A phenylalanine on a short, methionine-bearing helix lies in the middle of this binding site, next to a loop that presents an arginine and a histidine. The site belongs to a PTS EIIB type-4 domain-containing protein from the Terrabacteria group, and the binder is an 83-residue minibinder.

The target sequence is: MIALTRVDFRLIHGQVITRWLKQCDINEIVTVDTELSKDVFMQDVFKMAAPKGVKISVVSSDDAVLLQEKGGMDKKRVLILFKSVKELHKTVNKGLKLEEVQIGGLGGGPGRKAVNNAITLDRTDADQLLELESKGINIYFQTTPDYPSETLKNAVAKL

The starting design is: GMTYRELLKELGKIYIGAEFSEEELEQLKKDGVEVVKNANKKQLRQLKKLLKYFLKNMKAEYEEYEKKIEVLEKILEEVEKAM

The two are predicted to dock like this:
């Protein structure tokens, strides 16, 4: 089952692994990333460093959809991890089925406004997230389990 | 001694947030230097790429946390002066 879907520009780093893995009882991380899916060296490092009882894989958007279609997430507790709204949007449009998405970290940049402590948003991201919400995906903003969540509606209102 | 592949695993564990004692970190630093001395050009390029990736993300998080600590320290200093 997909226990959590998270967008975090830092991808696999200690805060994500420690807090959310325990909170959601995750036993597999599926990282969906175009560039990392082509980098066997980086993938090998993450796989070797995975916490005990947790499997890490890195896949393309197409392979993420195929993995779900073949039932490869059905008997596991999976964290699906994206680095950007663009990668998430692309993968959902290719056919990945999601019920909800947590936006956990989006870095700063030109035209981006803070919506909470560690998350910024621009109009392009907002438009893509609103499109996904219109398809029935529940989108919320939350950095860590102890932090209050925020709705997409409230986050977009801050733009 | 530590192999190149063992070093990669330990560096990955640092990034993911595994716990290390101070002693283990000091030993890893020494072992890492030795692995680098014996590494070929391909291995050096891989290590440079890996370390730049890890440091970029870790330094950003550290700098934010360091600023928060500075705030707490300043306020504590003022509390102690007022007592």
């Amino acid at each position: 089952m997909i226990a959590l879907t998270r967008v975090d520009f830092r991808l696999i780093h200690g805060q994500v692994i420690t807090r959310w893995l325990k909170q959601c009882d995750i036993n597999e991380i599926v990282t969906v990333d175009t560039e990392l899916s082509k980098d066997v060296f980086m993938q090998d490092v993450f796989k070797m460093a995975a916490p005990k009882g947790v499997k890490i894989s890195v896949v393309s958007s197409d392979d993420a959809v195929l993995l779900q279609e073949k039932g490869g997430m059905d008997k596991k507790r999976v964290l699906i991890l994206f680095k950007s709204v663009k990668e998430l949007h692309k993968t959902v449009n290719k056919g990945l089925k999601l019920e909800e998405v947590q936006i956990g970290g989006l870095g700063g940049g030109p035209g981006r406004k803070a919506v909470n402590n560690a998350i910024t948003l621009d109009r392009t991201d907002a438009d893509q997230l609103l499109e996904l919400e219109s398809k029935g995906i529940n989108i919320y903003f939350q950095t860590t389990p102890d932090y209050p969540s925020e709705t997409l509606k409230n986050a977009v209102a801050k733009l | 001694g530590m192999t190149y592949r063992e070093l990669l695993k330990e560096l990955g564990k640092i990034y993911i947030g595994a716990e290390f004692s101070e002693e283990e970190l000091e030993q890893l630093k020494k072992d890492g230097v030795e692995v680098v001395k014996n590494a070929n050009k391909k291995q050096l390029r891989q290590l440079k790429k890996l370390l730049k990736y890890f440091l970029k993300n870790m330094k950003a998080e550290y700098e934010e946390y360091e600023k928060k600590i500075e705030v707490l320290e300043k306020i504590l200093e003022e509390v102690e002066k007022a007592m």

At the start, the binder's first helix lies against target Phe41, Val45, Met48 and Ala49 and reaches the loop from Arg10 to Gly14. Its third helix covers target Phe41, Met42 and the central Phe46. Each step makes one mutation in the best design so far and is compared with that design. All structures and outcomes here are computed predictions, and none has been tested by experiment.

The first step, Phe54→Arg, replaces a ring on the binder's third helix that rests against target Phe46. The variant ranks far lower and is set aside. It cannot be placed reliably on the target, so there are no new contacts to interpret. A likely cause is the cost of putting a charge against a nonpolar surface.

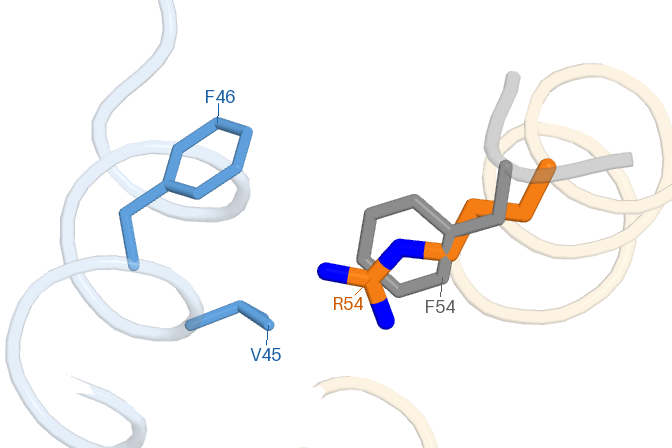
Phe54→Arg is overlaid on the earlier design's pose, with the old side chain in gray, the new one in orange, and target Val45 and Phe46 in blue. Dashes in these pictures mark polar contacts in a single prediction; the text goes by what most predictions agree on, which may be fewer bonds.

Asn57→Trp enlarges a residue one turn further along, which has no consistent contact with the target. The mutation is predicted to be harmless but no help, and Asn57 stays. The indole reaches target Phe9 and binder Phe54 gains target Val45, while binder Ile16 loses its backbone hydrogen bond with target Gly14. These changes may offset one another.

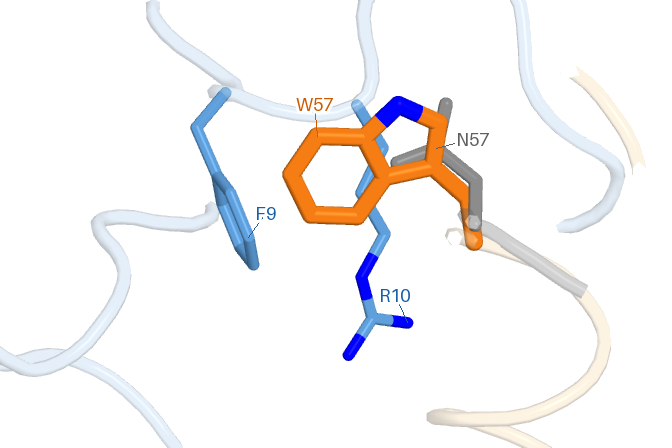
Asn57→Trp is shown with target Phe9 and Arg10.

Ile16→Met alters the end of the first helix, where isoleucine touches target Ile12, Ala49 and Pro51 and makes that backbone bond with Gly14. This is predicted to improve binding, and Met16 is carried forward. Methionine keeps target Ile12 and Ala49, gives up Pro51 and the Gly14 bond, and reaches Phe46 and Ile56. Binder Asn57 also meets target Arg10. A side chain without isoleucine's branch next to the backbone may fit this helical position more easily.

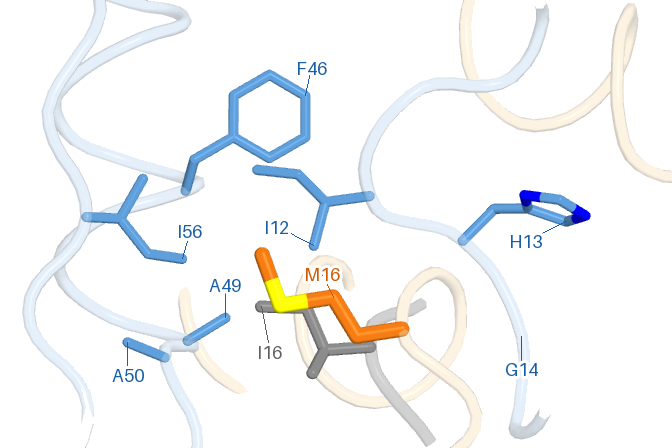
Ile16→Met appears among target Ile12, His13, Gly14, Phe46, Ala49, Ala50 and Ile56.

Met16→Leu changes the same position, now in contact with target Ile12, Phe46, Ala49 and Ile56. The two designs rank about equally, so methionine remains. Leucine holds only target Ile12 and Ala49. Binder Tyr15 loses target Ile12, and both it and binder Asn57 let go of target Arg10. Since these losses cost little, methionine's advantage over isoleucine may owe less to reach than to the absence of β-branching, a feature leucine shares.

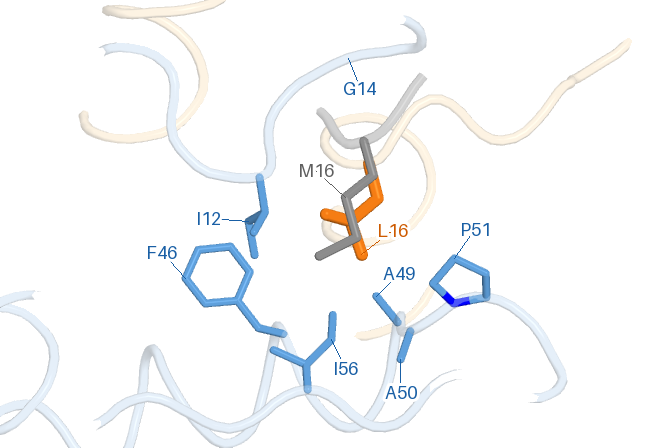
Met16→Leu is drawn with target Ile12, Gly14, Phe46, Ala49, Ala50, Pro51 and Ile56.

Phe54→Tyr adds a hydroxyl to the binder ring that meets target Phe46. The variant is predicted to bind far more weakly and is dropped. As with arginine, no dependable bound arrangement emerges. Both replacements bring a polar group and extra length, which suggests a snug, nonpolar space where an aromatic ring alone is not sufficient.

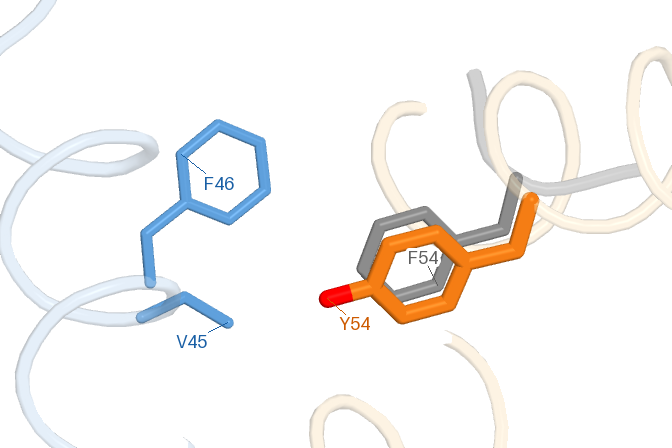
Phe54→Tyr is shown beside target Val45 and Phe46.

Tyr15→Val shortens a first-helix residue that lies against target Ile12, His13 and Phe46 and hydrogen-bonds to the backbone of Arg10 and, through its own backbone, Gly14. The mutation is predicted to impair binding and is not kept. Valine retains only target His13 and the Gly14 bond, and binder Asn57 shifts from target Arg10 to His13. Valine is probably too short to span the target's loop and helix.

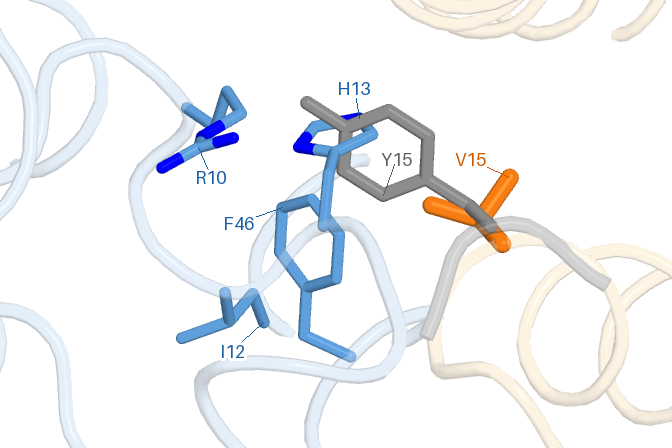
Tyr15→Val appears with target Arg10, Ile12, His13 and Phe46.

Glu64→Pro falls in a binder loop, where the glutamate makes no lasting contact with the target. The variant ranks higher and becomes the best design so far. Proline makes no steady contact either, so the interface does not explain the gain. Its ring restricts the backbone and may steady the loop after the third helix.

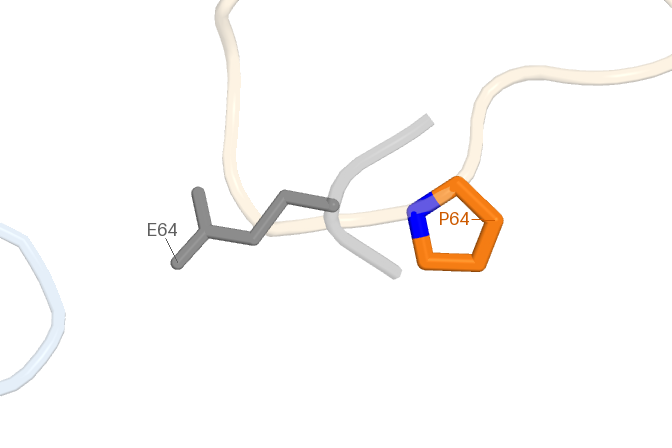
Glu64→Pro is shown with the old binder laid onto the new pose and no target residue near enough to draw.

Gln46→Glu puts a negative charge on a third-helix residue that leans on target Phe41. Predicted binding is essentially unchanged, and Gln46 is retained. Glutamate touches the same ring, presumably because the contact uses the methylene groups common to both side chains.

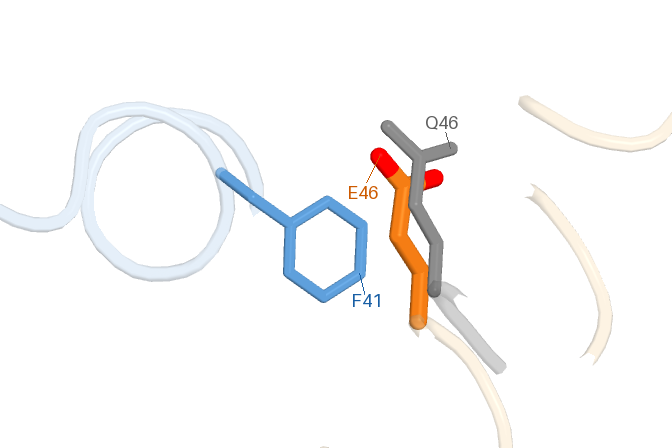
Gln46→Glu is drawn next to target Phe41.

Tyr15→Ser keeps a hydroxyl but removes the ring that touches target Ile12, His13 and Phe46 and carries a hydrogen bond out to the Arg10 backbone. This design ranks lower, so tyrosine stays. Serine hydrogen-bonds to target His13 and preserves the backbone bond with Gly14. Binder Tyr53 and Phe54 also pick up target His13, while binder Asn57 loses target Arg10. Taken with valine, this suggests that a small side chain, polar or not, cannot replace the ring's reach.

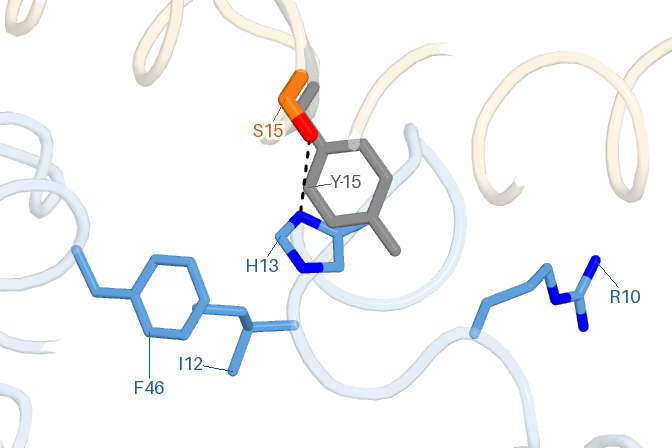
Tyr15→Ser is shown with target Arg10, Ile12, His13 and Phe46.

Tyr62→Pro replaces a binder loop residue that rests on target Ala118. The variant is predicted to bind much more tightly, and Pro62 joins Met16 and Pro64 in the best design so far. Proline only grazes target Arg10 and Ala118, so its own contacts hardly account for so large a gain. A plausible inference is that it shapes the loop and positions neighboring residues against the target.

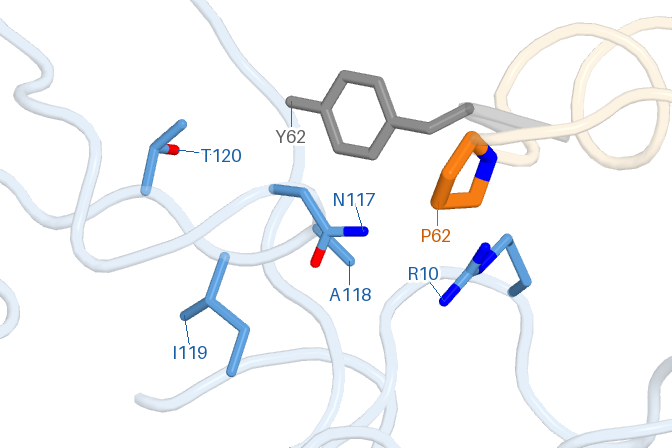
Tyr62→Pro appears with target Arg10, Asn117, Ala118, Ile119 and Thr120.

Gly17→Leu adds a side chain in the loop after the first helix, where glycine just brushes target Gly14. The mutation is predicted to be harmful and is discarded. Leucine makes only glancing contact with target Gly14, Gln15, Ile17, Thr18 and Pro51. The backbone bond to target Gly14 passes from binder Tyr15 to Met16. Binder Tyr15 and Leu8 lose target Ile12 and Val45 respectively, although binder Pro62 gains target Asn117. The added bulk seems to displace the first helix without finding firm packing of its own.

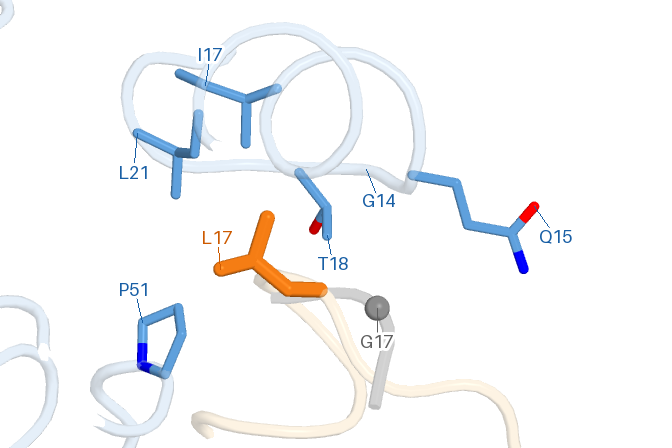
Gly17→Leu is drawn among target Gly14, Gln15, Ile17, Thr18, Leu21 and Pro51.

Glu61→Ser removes a binder loop carboxylate that forms a salt bridge with target Arg10 and a hydrogen bond with His13. The ranking hardly moves, and Glu61 remains. Serine hydrogen-bonds to target Arg10, while binder Tyr53 loses touch with target Phe46. A neutral polar partner apparently serves the arginine about as well as a charged one.

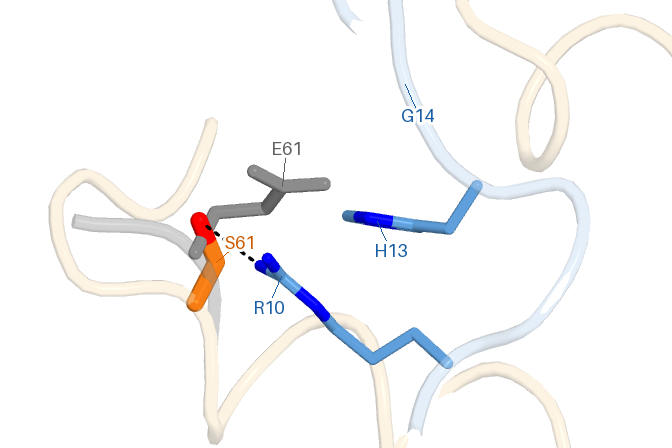
Glu61→Ser is shown with target Arg10, His13 and Gly14.

Lys59→Arg exchanges basic residues at a third-helix position with no persistent target contact. The predicted effect is neutral, and lysine is kept. Arginine also finds no steady partner, as might be expected when the same charge stays away from the interface.

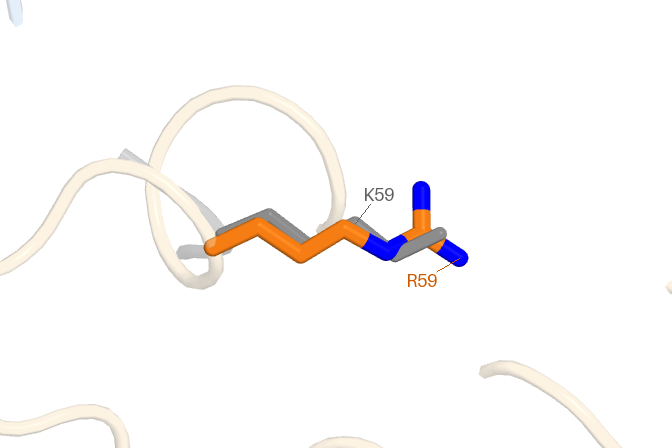
Lys59→Arg is shown with no target residue within drawing distance.

Lys13→Leu makes a first-helix residue nonpolar where it lies against target Ala49. Binding is predicted to weaken, so Lys13 stays. Leucine touches the same alanine, and the contacts leave the loss unexplained. Lysine may suit a partly exposed position because its stem can pack while its charged tip remains in water.

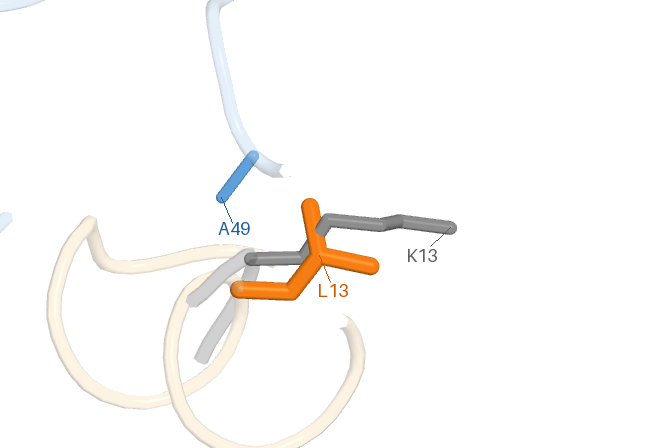
Lys13→Leu appears beside target Ala49.

Ala60→Ser adds a hydroxyl at the end of the third helix, where alanine touches target Phe9. The variant ranks level with the best design so far and is not adopted. Serine trades that contact for side-chain and backbone hydrogen bonds with target Arg10. Binder Asn57 gains a backbone bond to the same arginine, and binder Tyr53 loses target Phe46. The new bonds may do little more than repay the lost packing and displaced water.

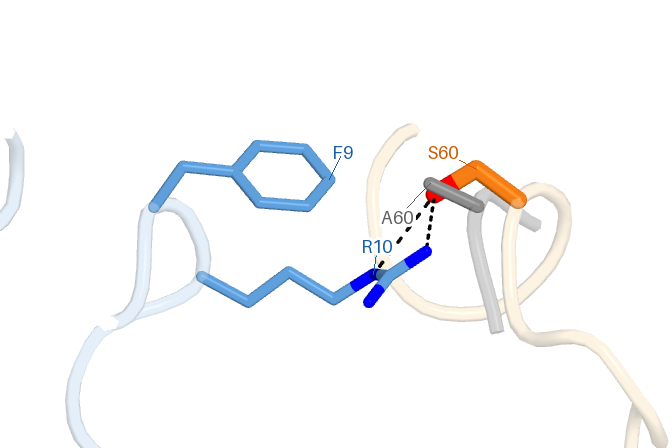
Ala60→Ser is drawn with target Phe9 and Arg10.

Glu61→Asp shortens the acidic binder residue that pairs with target Arg10 and hydrogen-bonds to His13. The mutation is predicted to be harmless, with no gain, and glutamate is retained. Aspartate keeps the salt bridge but not the histidine bond. Serine lacks that bond too, so it appears dispensable.

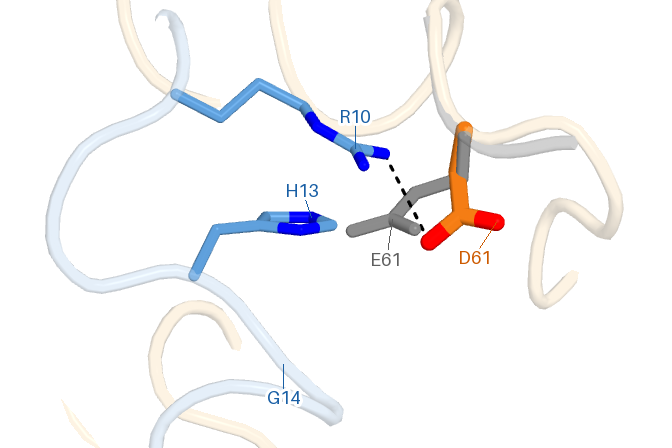
Glu61→Asp appears with target Arg10, His13 and Gly14.

Arg5→Tyr replaces a first-helix residue that forms a salt bridge with target Asp44 and lies along Met48. The design ranks about the same, and Arg5 stays. Tyrosine loses the salt bridge and only skims target Met48. The ion pair probably contributes little, as is common at the edge of an interface, where water competes for charges.

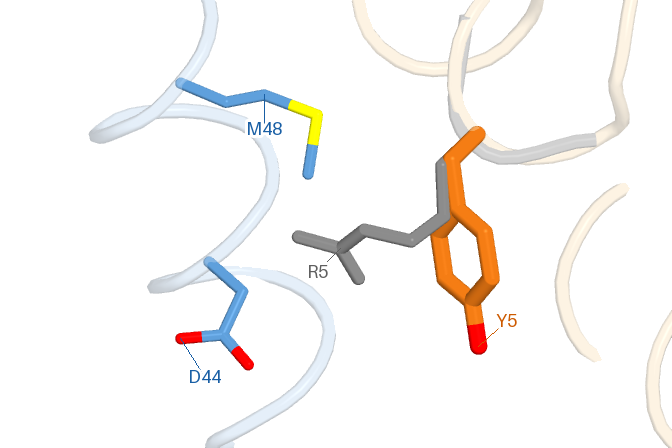
Arg5→Tyr is shown with target Asp44 and Met48.

The best design overall carries Ile16→Met/Tyr62→Pro/Glu64→Pro. It ranks far higher than the start, and its interface is predicted with confidence.

Its sequence is: GMTYRELLKELGKIYMGAEFSEEELEQLKKDGVEVVKNANKKQLRQLKKLLKYFLKNMKAEPEPYEKKIEVLEKILEEVEKAM

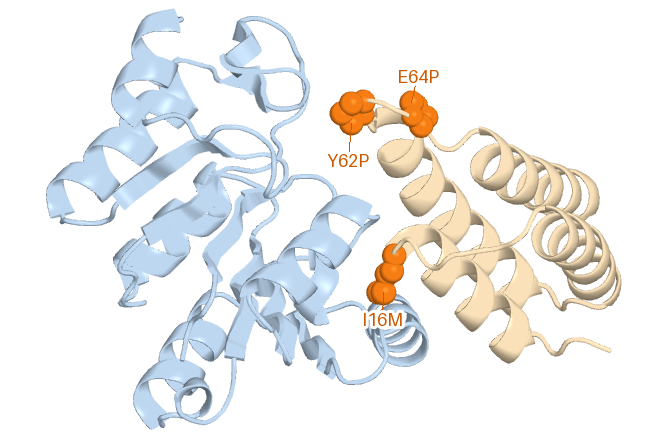
The whole final complex shows the target in pale blue and the binder in pale orange, with binder Met16, Pro62 and Pro64 as orange spheres.

The predictions favor a binder that covers the nonpolar face of the target helix while holding the adjacent loop. Binder Leu8, Leu50 and Tyr53 provide part of that cover, although no step tests them. Around target Phe46, the preferred binder residues are phenylalanine at 54, tyrosine at 15 to bridge helix and loop, and a nonpolar residue without β-branching, methionine or leucine, at 16. Prolines at binder positions 62 and 64 are favored, especially at 62, probably for their effect on loop shape. Binder position 61 can meet target Arg10 with glutamate, aspartate or serine, and positions 5, 46, 57, 59 and 60 tolerate the replacements tried.

The predictions argue most strongly against a longer, polar-tipped side chain at binder position 54. They also disfavor a small residue at 15, and leucine in place of either Gly17 or Lys13.